# Substitutions in an antibody Fv against a Weissella KTSC domain-containing protein

The target is a KTSC domain-containing protein from Weissella: MEWIPVVSSNLNAIYYDAADSTIYINFKNGTAYAYPNTSIELFNDLLSAPSKGQFHHLYIKHLPYRRIS

The starting Fv, numbered sequentially along VH and along VL: VH: QVQLQQSGPELEKPGASVKISCKASGYTYTNIVFNWVKQSHGKSLEWIGLINAGSDFTSYNQKFRGKATLTVDKSSSTAYMDLLSLTSEDSAVYFCARFRPRSMSLAYWGSGTPVTVSS VL: DIELTQSPAIMSASPGEKVTMTCSASSSDDPMHWYQQKSGTSPKRWIYDTSKLASGVPGRFSGSGSGNSYSLTISSVEAEDDATYYCQQFDSLLVTFGSGTKVEIK

Nothing here has been measured: the structures and all effects on binding are a model's predictions.

## The loops around target H62, Y59 and P50

The first mutant, VH F57Y in CDR-H2, scores level with the starting Fv, which remains the parent sequence, the best so far and the basis for the next mutant. Phenylalanine lies against target H57, L58 and H62. Tyrosine keeps the first two contacts, so the third may matter little.

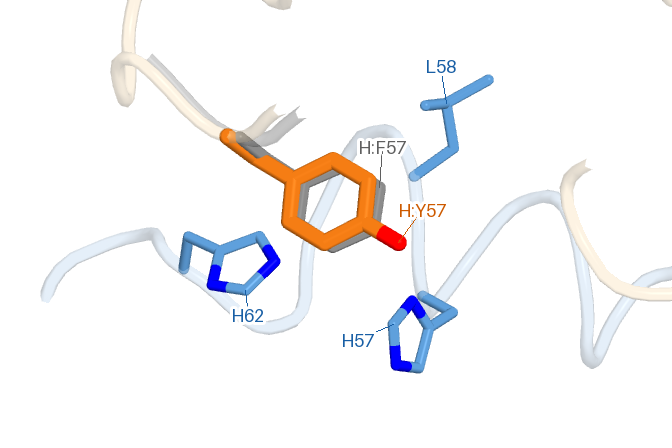
VH F57Y beside target H57, L58 and H62, with the old side chain gray, the new one orange and target residues blue. Throughout, dashed lines are the polar contacts of just the one model drawn; some don't hold up in repeat predictions, and the text doesn't count them.

VH N31I, in CDR-H1, leaves predicted binding about the same. Asparagine rests on target Y59 and hydrogen-bonds to its backbone. Isoleucine cannot form that bond but touches both Y59 and target L63, apparently an even trade.

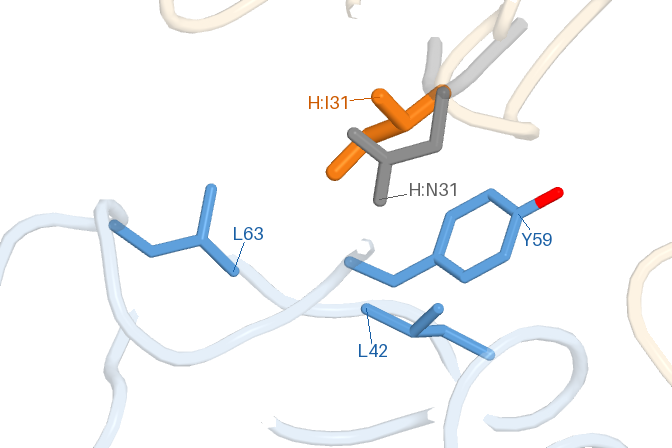
VH N31I with target L42, Y59 and L63.

In CDR-L1, VL P31K is neither favored nor disfavored by the calculation. Proline and lysine both contact target P50, and the added charge finds no partner. Like other ties, it is not carried forward.

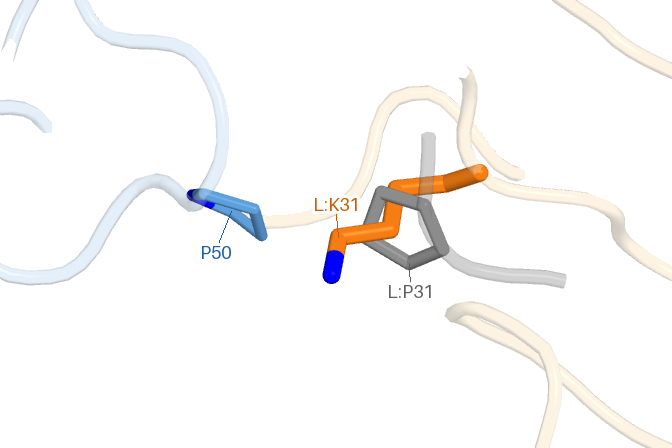
VL P31K next to target P50.

The next mutant combines VH S55Y and F57N in CDR-H2 with VL P31F in CDR-L1 and VL S92H in CDR-L3, and it scores below the parent sequence. The original VH pair contacts target H57, L58 and H62, while the VL pair meets target P50 and Q54. The model cannot place the mutant reliably, so there are no new contacts to explain the loss.

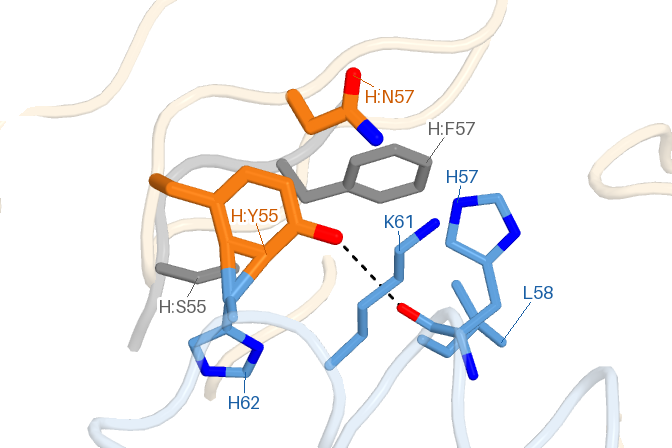
VH S55Y and F57N near target H57, L58, K61 and H62.

## CDR-H3 and CDR-L3

With VH P101R in CDR-H3, predicted binding is stronger, and this mutant becomes the parent sequence. Proline contacts only target Y59. Arginine extends across target L42, F55 and Y59 and forms a salt bridge with D45, while VH M104 gains contact with target Q54. Arginine plausibly suits this site because its hydrocarbon stem can cover nonpolar groups while its charged tip reaches an acid.

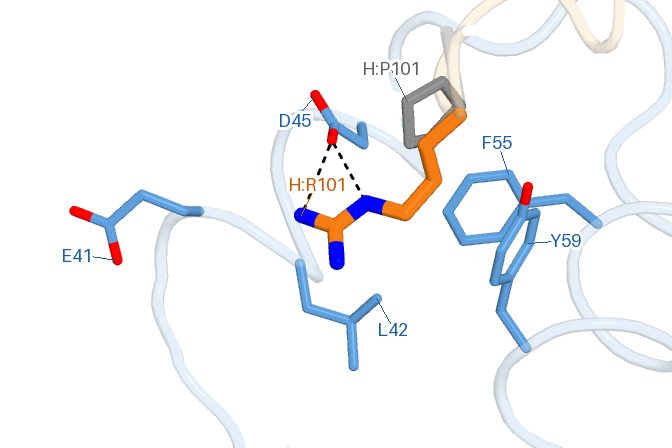
VH P101R among target E41, L42, D45, F55 and Y59.

The predicted effect of VL D91E, in CDR-L3, is neutral. Aspartate hydrogen-bonds through its backbone to target Q54, whereas glutamate only grazes that residue, and VH M104 loses touch with target L58. Neither loss appears costly.

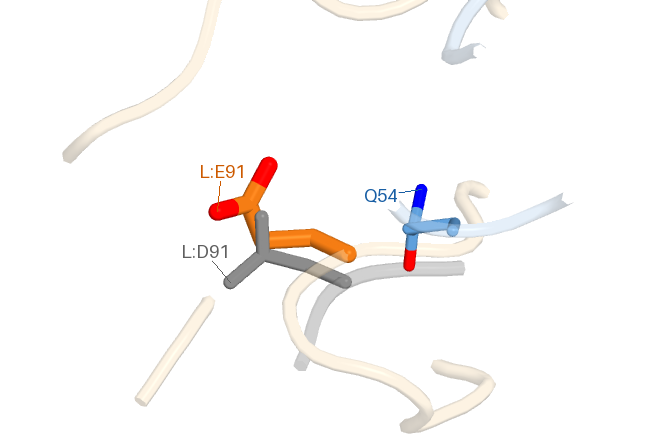
VL D91E beside target Q54.

VH S103D, in CDR-H3, is superior by the score and joins the parent sequence. Serine and aspartate alike only brush target P50. Elsewhere, target L58 gains a contact with VL L93 and loses those with VH V33 and M104. These shifts do not clearly explain the gain.

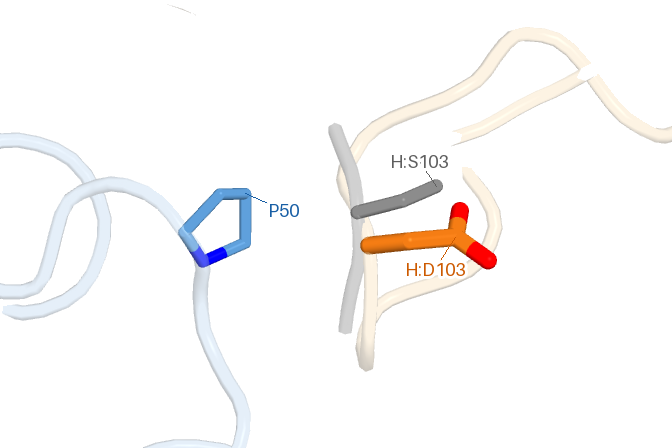
VH S103D near target P50.

## The rim of the interface

VH G54D, in CDR-H2, scores about the same as the parent sequence and is set aside. Glycine has no consistent contact, and aspartate just reaches target H62. VH N31 gains a hydrogen bond to that histidine, and VH V33 replaces VL L93 against target L58, with no net benefit.

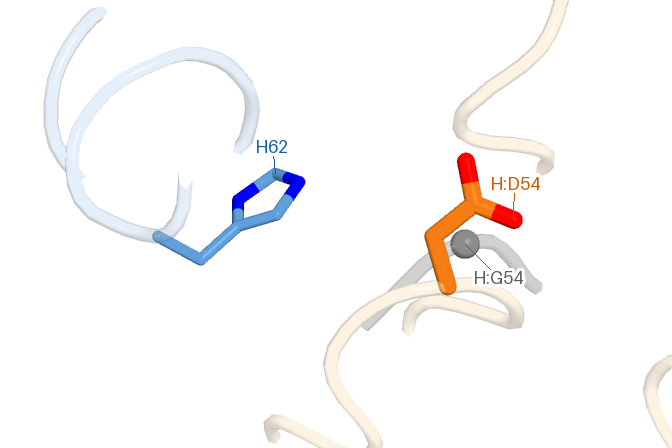
VH G54D near target H62.

The calculation is indifferent to VH Y29I in CDR-H1. Tyrosine skims target D45, while isoleucine makes no lasting contact, which suggests that the ring contributes little to the interface.

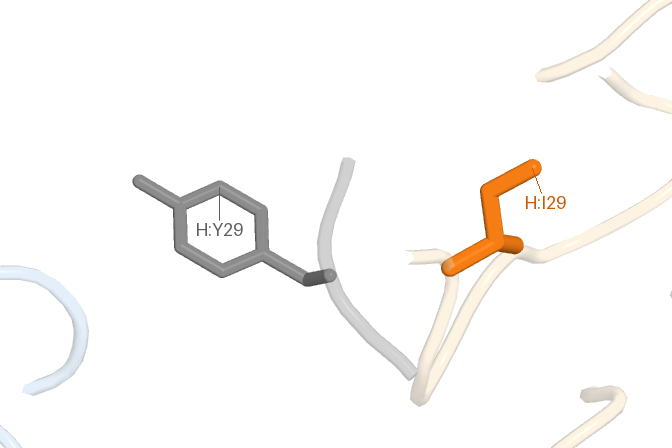
VH Y29I, with the old binder overlaid on the new pose and no target residue close enough to draw.

For VL D91S in CDR-L3, predicted binding is essentially unchanged. In the current parent sequence the aspartate scarcely meets target Q54, and the same holds for serine. With glutamate also tolerated, neither length nor charge seems critical here.

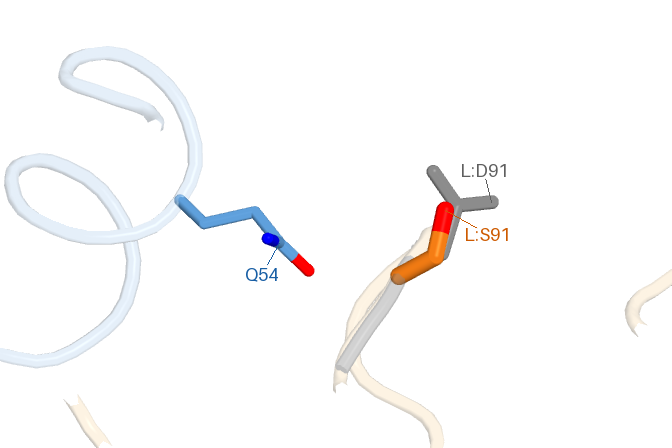
VL D91S beside target Q54.

## The surface around target Q54, L58 and Y59

A mutant carrying VH N31F in CDR-H1, VH R102K in CDR-H3, and VL F90M and L93F in CDR-L3 is disfavored by the calculation. VH F31 contacts target H62 and L63 in place of Y59. VH K102 touches target D45 but lacks arginine's salt bridge to it and its contact with S48. VL M90 stays against target Q54 but loses the backbone hydrogen bond there and the contact with L58. VL F93 preserves leucine's interactions with target Q54, H57 and L58. Any of the losses could contribute.

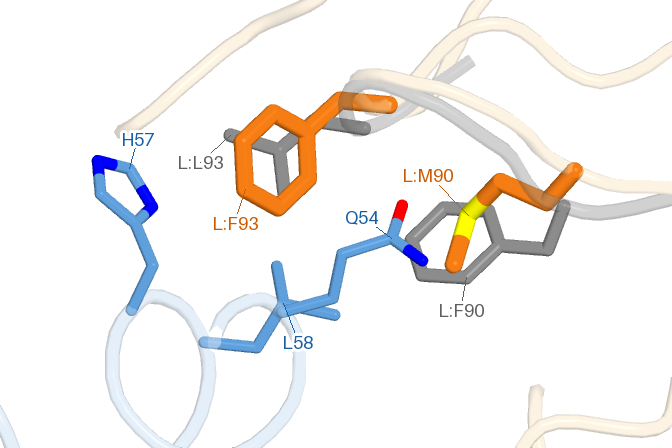
VL L93F and F90M with target Q54, H57 and L58.

VH N52Y, in CDR-H2, has a negative predicted effect. Asparagine hydrogen-bonds to the backbone of target L58, whereas tyrosine leans on target L58 and Y59 without that bond. VL L93 also gives way to VH V33 at target L58. A short, well-placed amide seems worth more here than added aromatic surface.

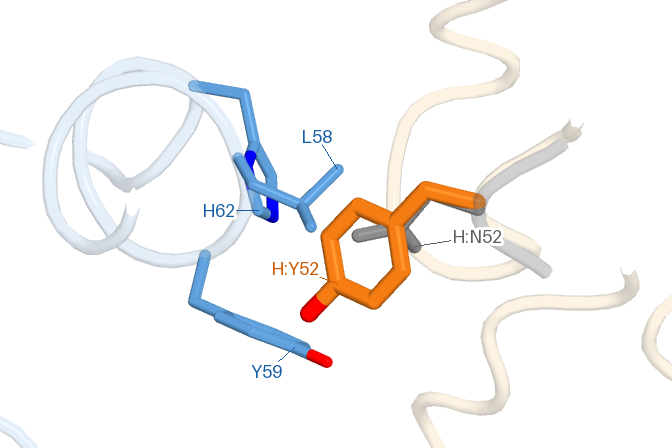
VH N52Y with target L58, Y59 and H62.

Together, VH G54D in CDR-H2, VH M104F in CDR-H3, VL D29V in CDR-L1 and VL L94K in CDR-L3 score above the parent sequence, and all four are carried forward. VH M104 contacts target Q54, F55 and Y59, and phenylalanine adds P50 and L58, spreading a broad ring over a largely nonpolar patch. VH D54 only grazes target H62, and neither VL position engages the target steadily before or after. VH N31 also regains its bond to the target Y59 backbone, and VH R102 settles against target D45. The phenylalanine is the likeliest contributor, but no mutant isolates it.

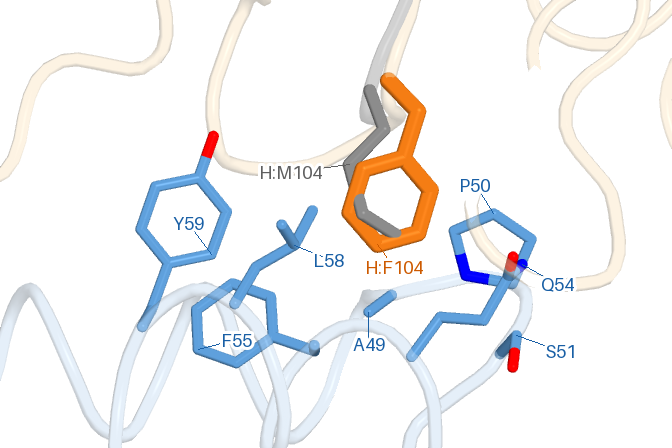
VH M104F among target A49, P50, S51, Q54, F55, L58 and Y59.

## CDR-H3 and its neighbors, from target D45 to H62

Predicted binding is far weaker with VH R101G in CDR-H3. Removing the side chain eliminates the salt bridge to target D45 and the contacts with L42 and F55, leaving a faint touch on Y59. VH F104 also loses target Y59, and VL L93 loses target L58. New contacts from VH R102 to target S48 and A49 evidently do not compensate.

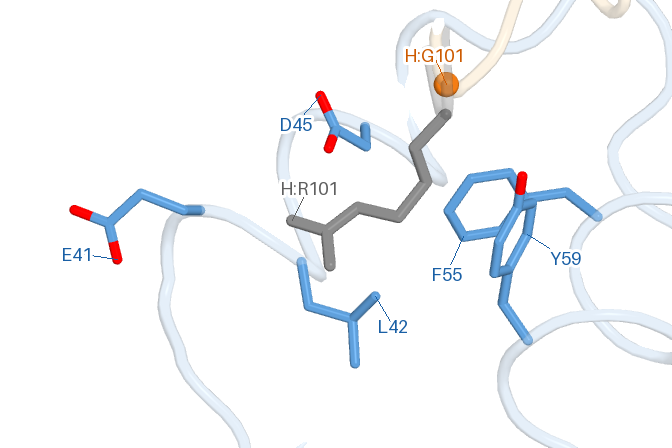
VH R101G with target E41, L42, D45, F55 and Y59.

VH R101P, which restores the starting residue, scores on a par with the parent sequence, so arginine stays. Proline forms no salt bridge, and VH F104 again loses target Y59. However, proline now lies against target D45, F55 and Y59, where in the starting Fv it reached only Y59. Arginine's advantage thus seems to depend on the surrounding sequence, and glycine's penalty probably reflects lost packing or a looser loop more than lost charge.

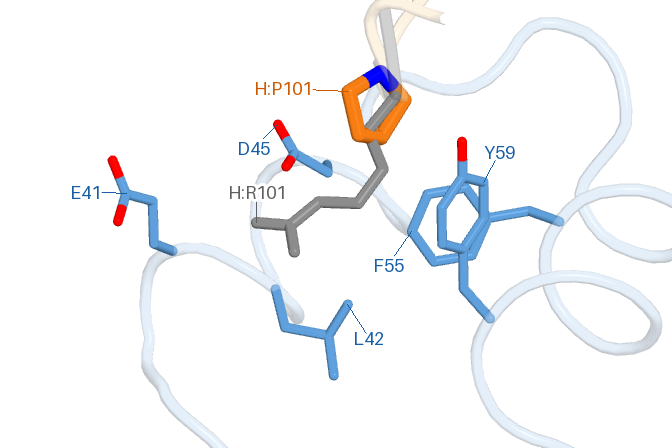
VH R101P with target E41, L42, D45, F55 and Y59.

Combining VH N52M and S55H in CDR-H2, VH D103N in CDR-H3 and VL S92H in CDR-L3 gives a mutant that is far inferior by the score. VH M52 contacts target L58 and Y59 but lacks asparagine's bond to the L58 backbone. The other three keep their predecessors' contacts with target H62, P50 and Q54, respectively. Target Y59 also loses its hydrogen bond with VH N31 and its contact with VH F104. The change at VH 52 echoes N52Y, though it cannot be singled out as the cause.

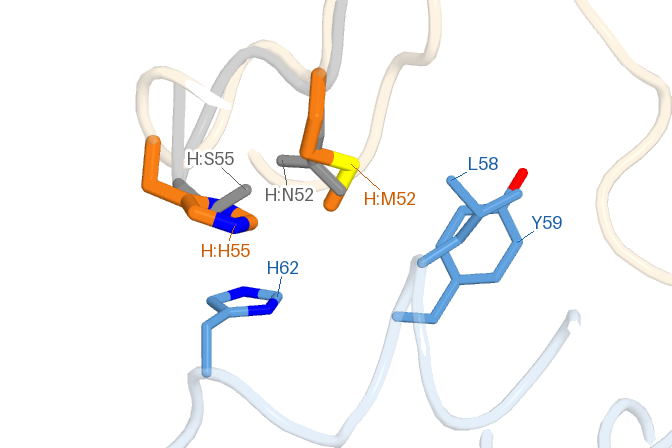
VH N52M and S55H near target L58, Y59 and H62.

VH N31E, S55Y and F104L, one in each VH CDR, together with VL F90L in CDR-L3, score below the parent sequence. Of phenylalanine's contacts, VH L104 retains only target F55. VL L90 keeps target Q54 but loses L58, and VH E31 rests on target Y59 without the hydrogen bonds to Y59 and H62. VH Y55 stays on target H62 and adds a bond to the H57 backbone, apparently too little to offset the losses.

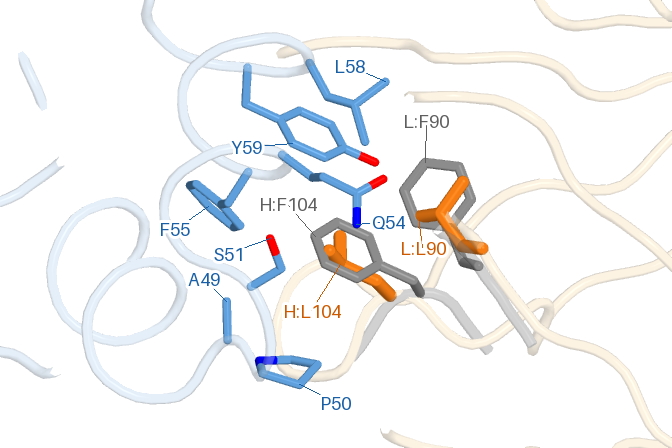
VH F104L and VL F90L with target P50, Q54, F55, L58 and Y59.

The calculation disfavors VH R102T in CDR-H3. Arginine lies along target D45 and S48 and forms a salt bridge with D45. The short, uncharged threonine touches only D45, suggesting that this position needs both reach and a well-placed positive charge.

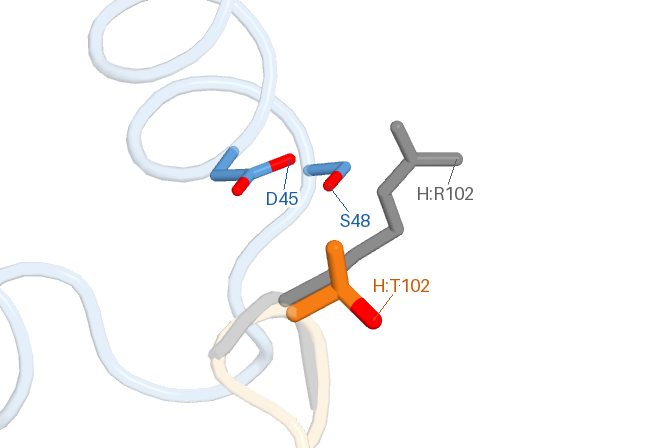
VH R102T beside target D45 and S48.

## The interface as a whole

The best design overall carries VH G54D, P101R, S103D and M104F with VL D29V and L94K. It scores far above the starting Fv, and its interface is predicted with confidence.

Its sequence is: VH: QVQLQQSGPELEKPGASVKISCKASGYTYTNIVFNWVKQSHGKSLEWIGLINADSDFTSYNQKFRGKATLTVDKSSSTAYMDLLSLTSEDSAVYFCARFRRRDFSLAYWGSGTPVTVSS VL: DIELTQSPAIMSASPGEKVTMTCSASSSVDPMHWYQQKSGTSPKRWIYDTSKLASGVPGRFSGSGSGNSYSLTISSVEAEDDATYYCQQFDSLKVTFGSGTKVEIK

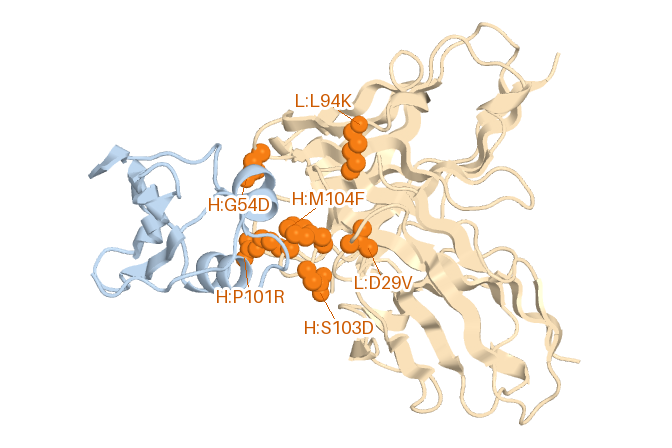
The final complex, with the target pale blue, the binder pale orange and side chains that differ from the start as orange spheres.

The predictions favor a binder that covers the helical patch formed by target F55, L58 and Y59 and makes polar contacts around it. Aromatic rings supply much of the cover: VH F104 spans the patch, while VH F57, VH F99 and VL F90 meet target L58. VH 101 needs a residue that packs against the patch, either arginine or, in the final background, proline. Nearby, the calculation prefers arginine at VH 102 for target D45 and asparagine at VH 52 for the target L58 backbone, while the backbones of VL 90, 92 and 93 hold target Q54. It also prefers aspartate to serine at VH 103, for reasons the contacts leave open.

The predictions argue against glycine at VH 101, threonine at VH 102 and bulky replacements that lose the VH 52 hydrogen bond. Replacing the rings at VH 104 and VL 90 with nonaromatic side chains also looks unfavorable, although that evidence comes only from combined substitutions. The single substitutions tried at VH 29, 31, 54 and 57 and at VL 31 and 91 are tolerated but bring no predicted gain.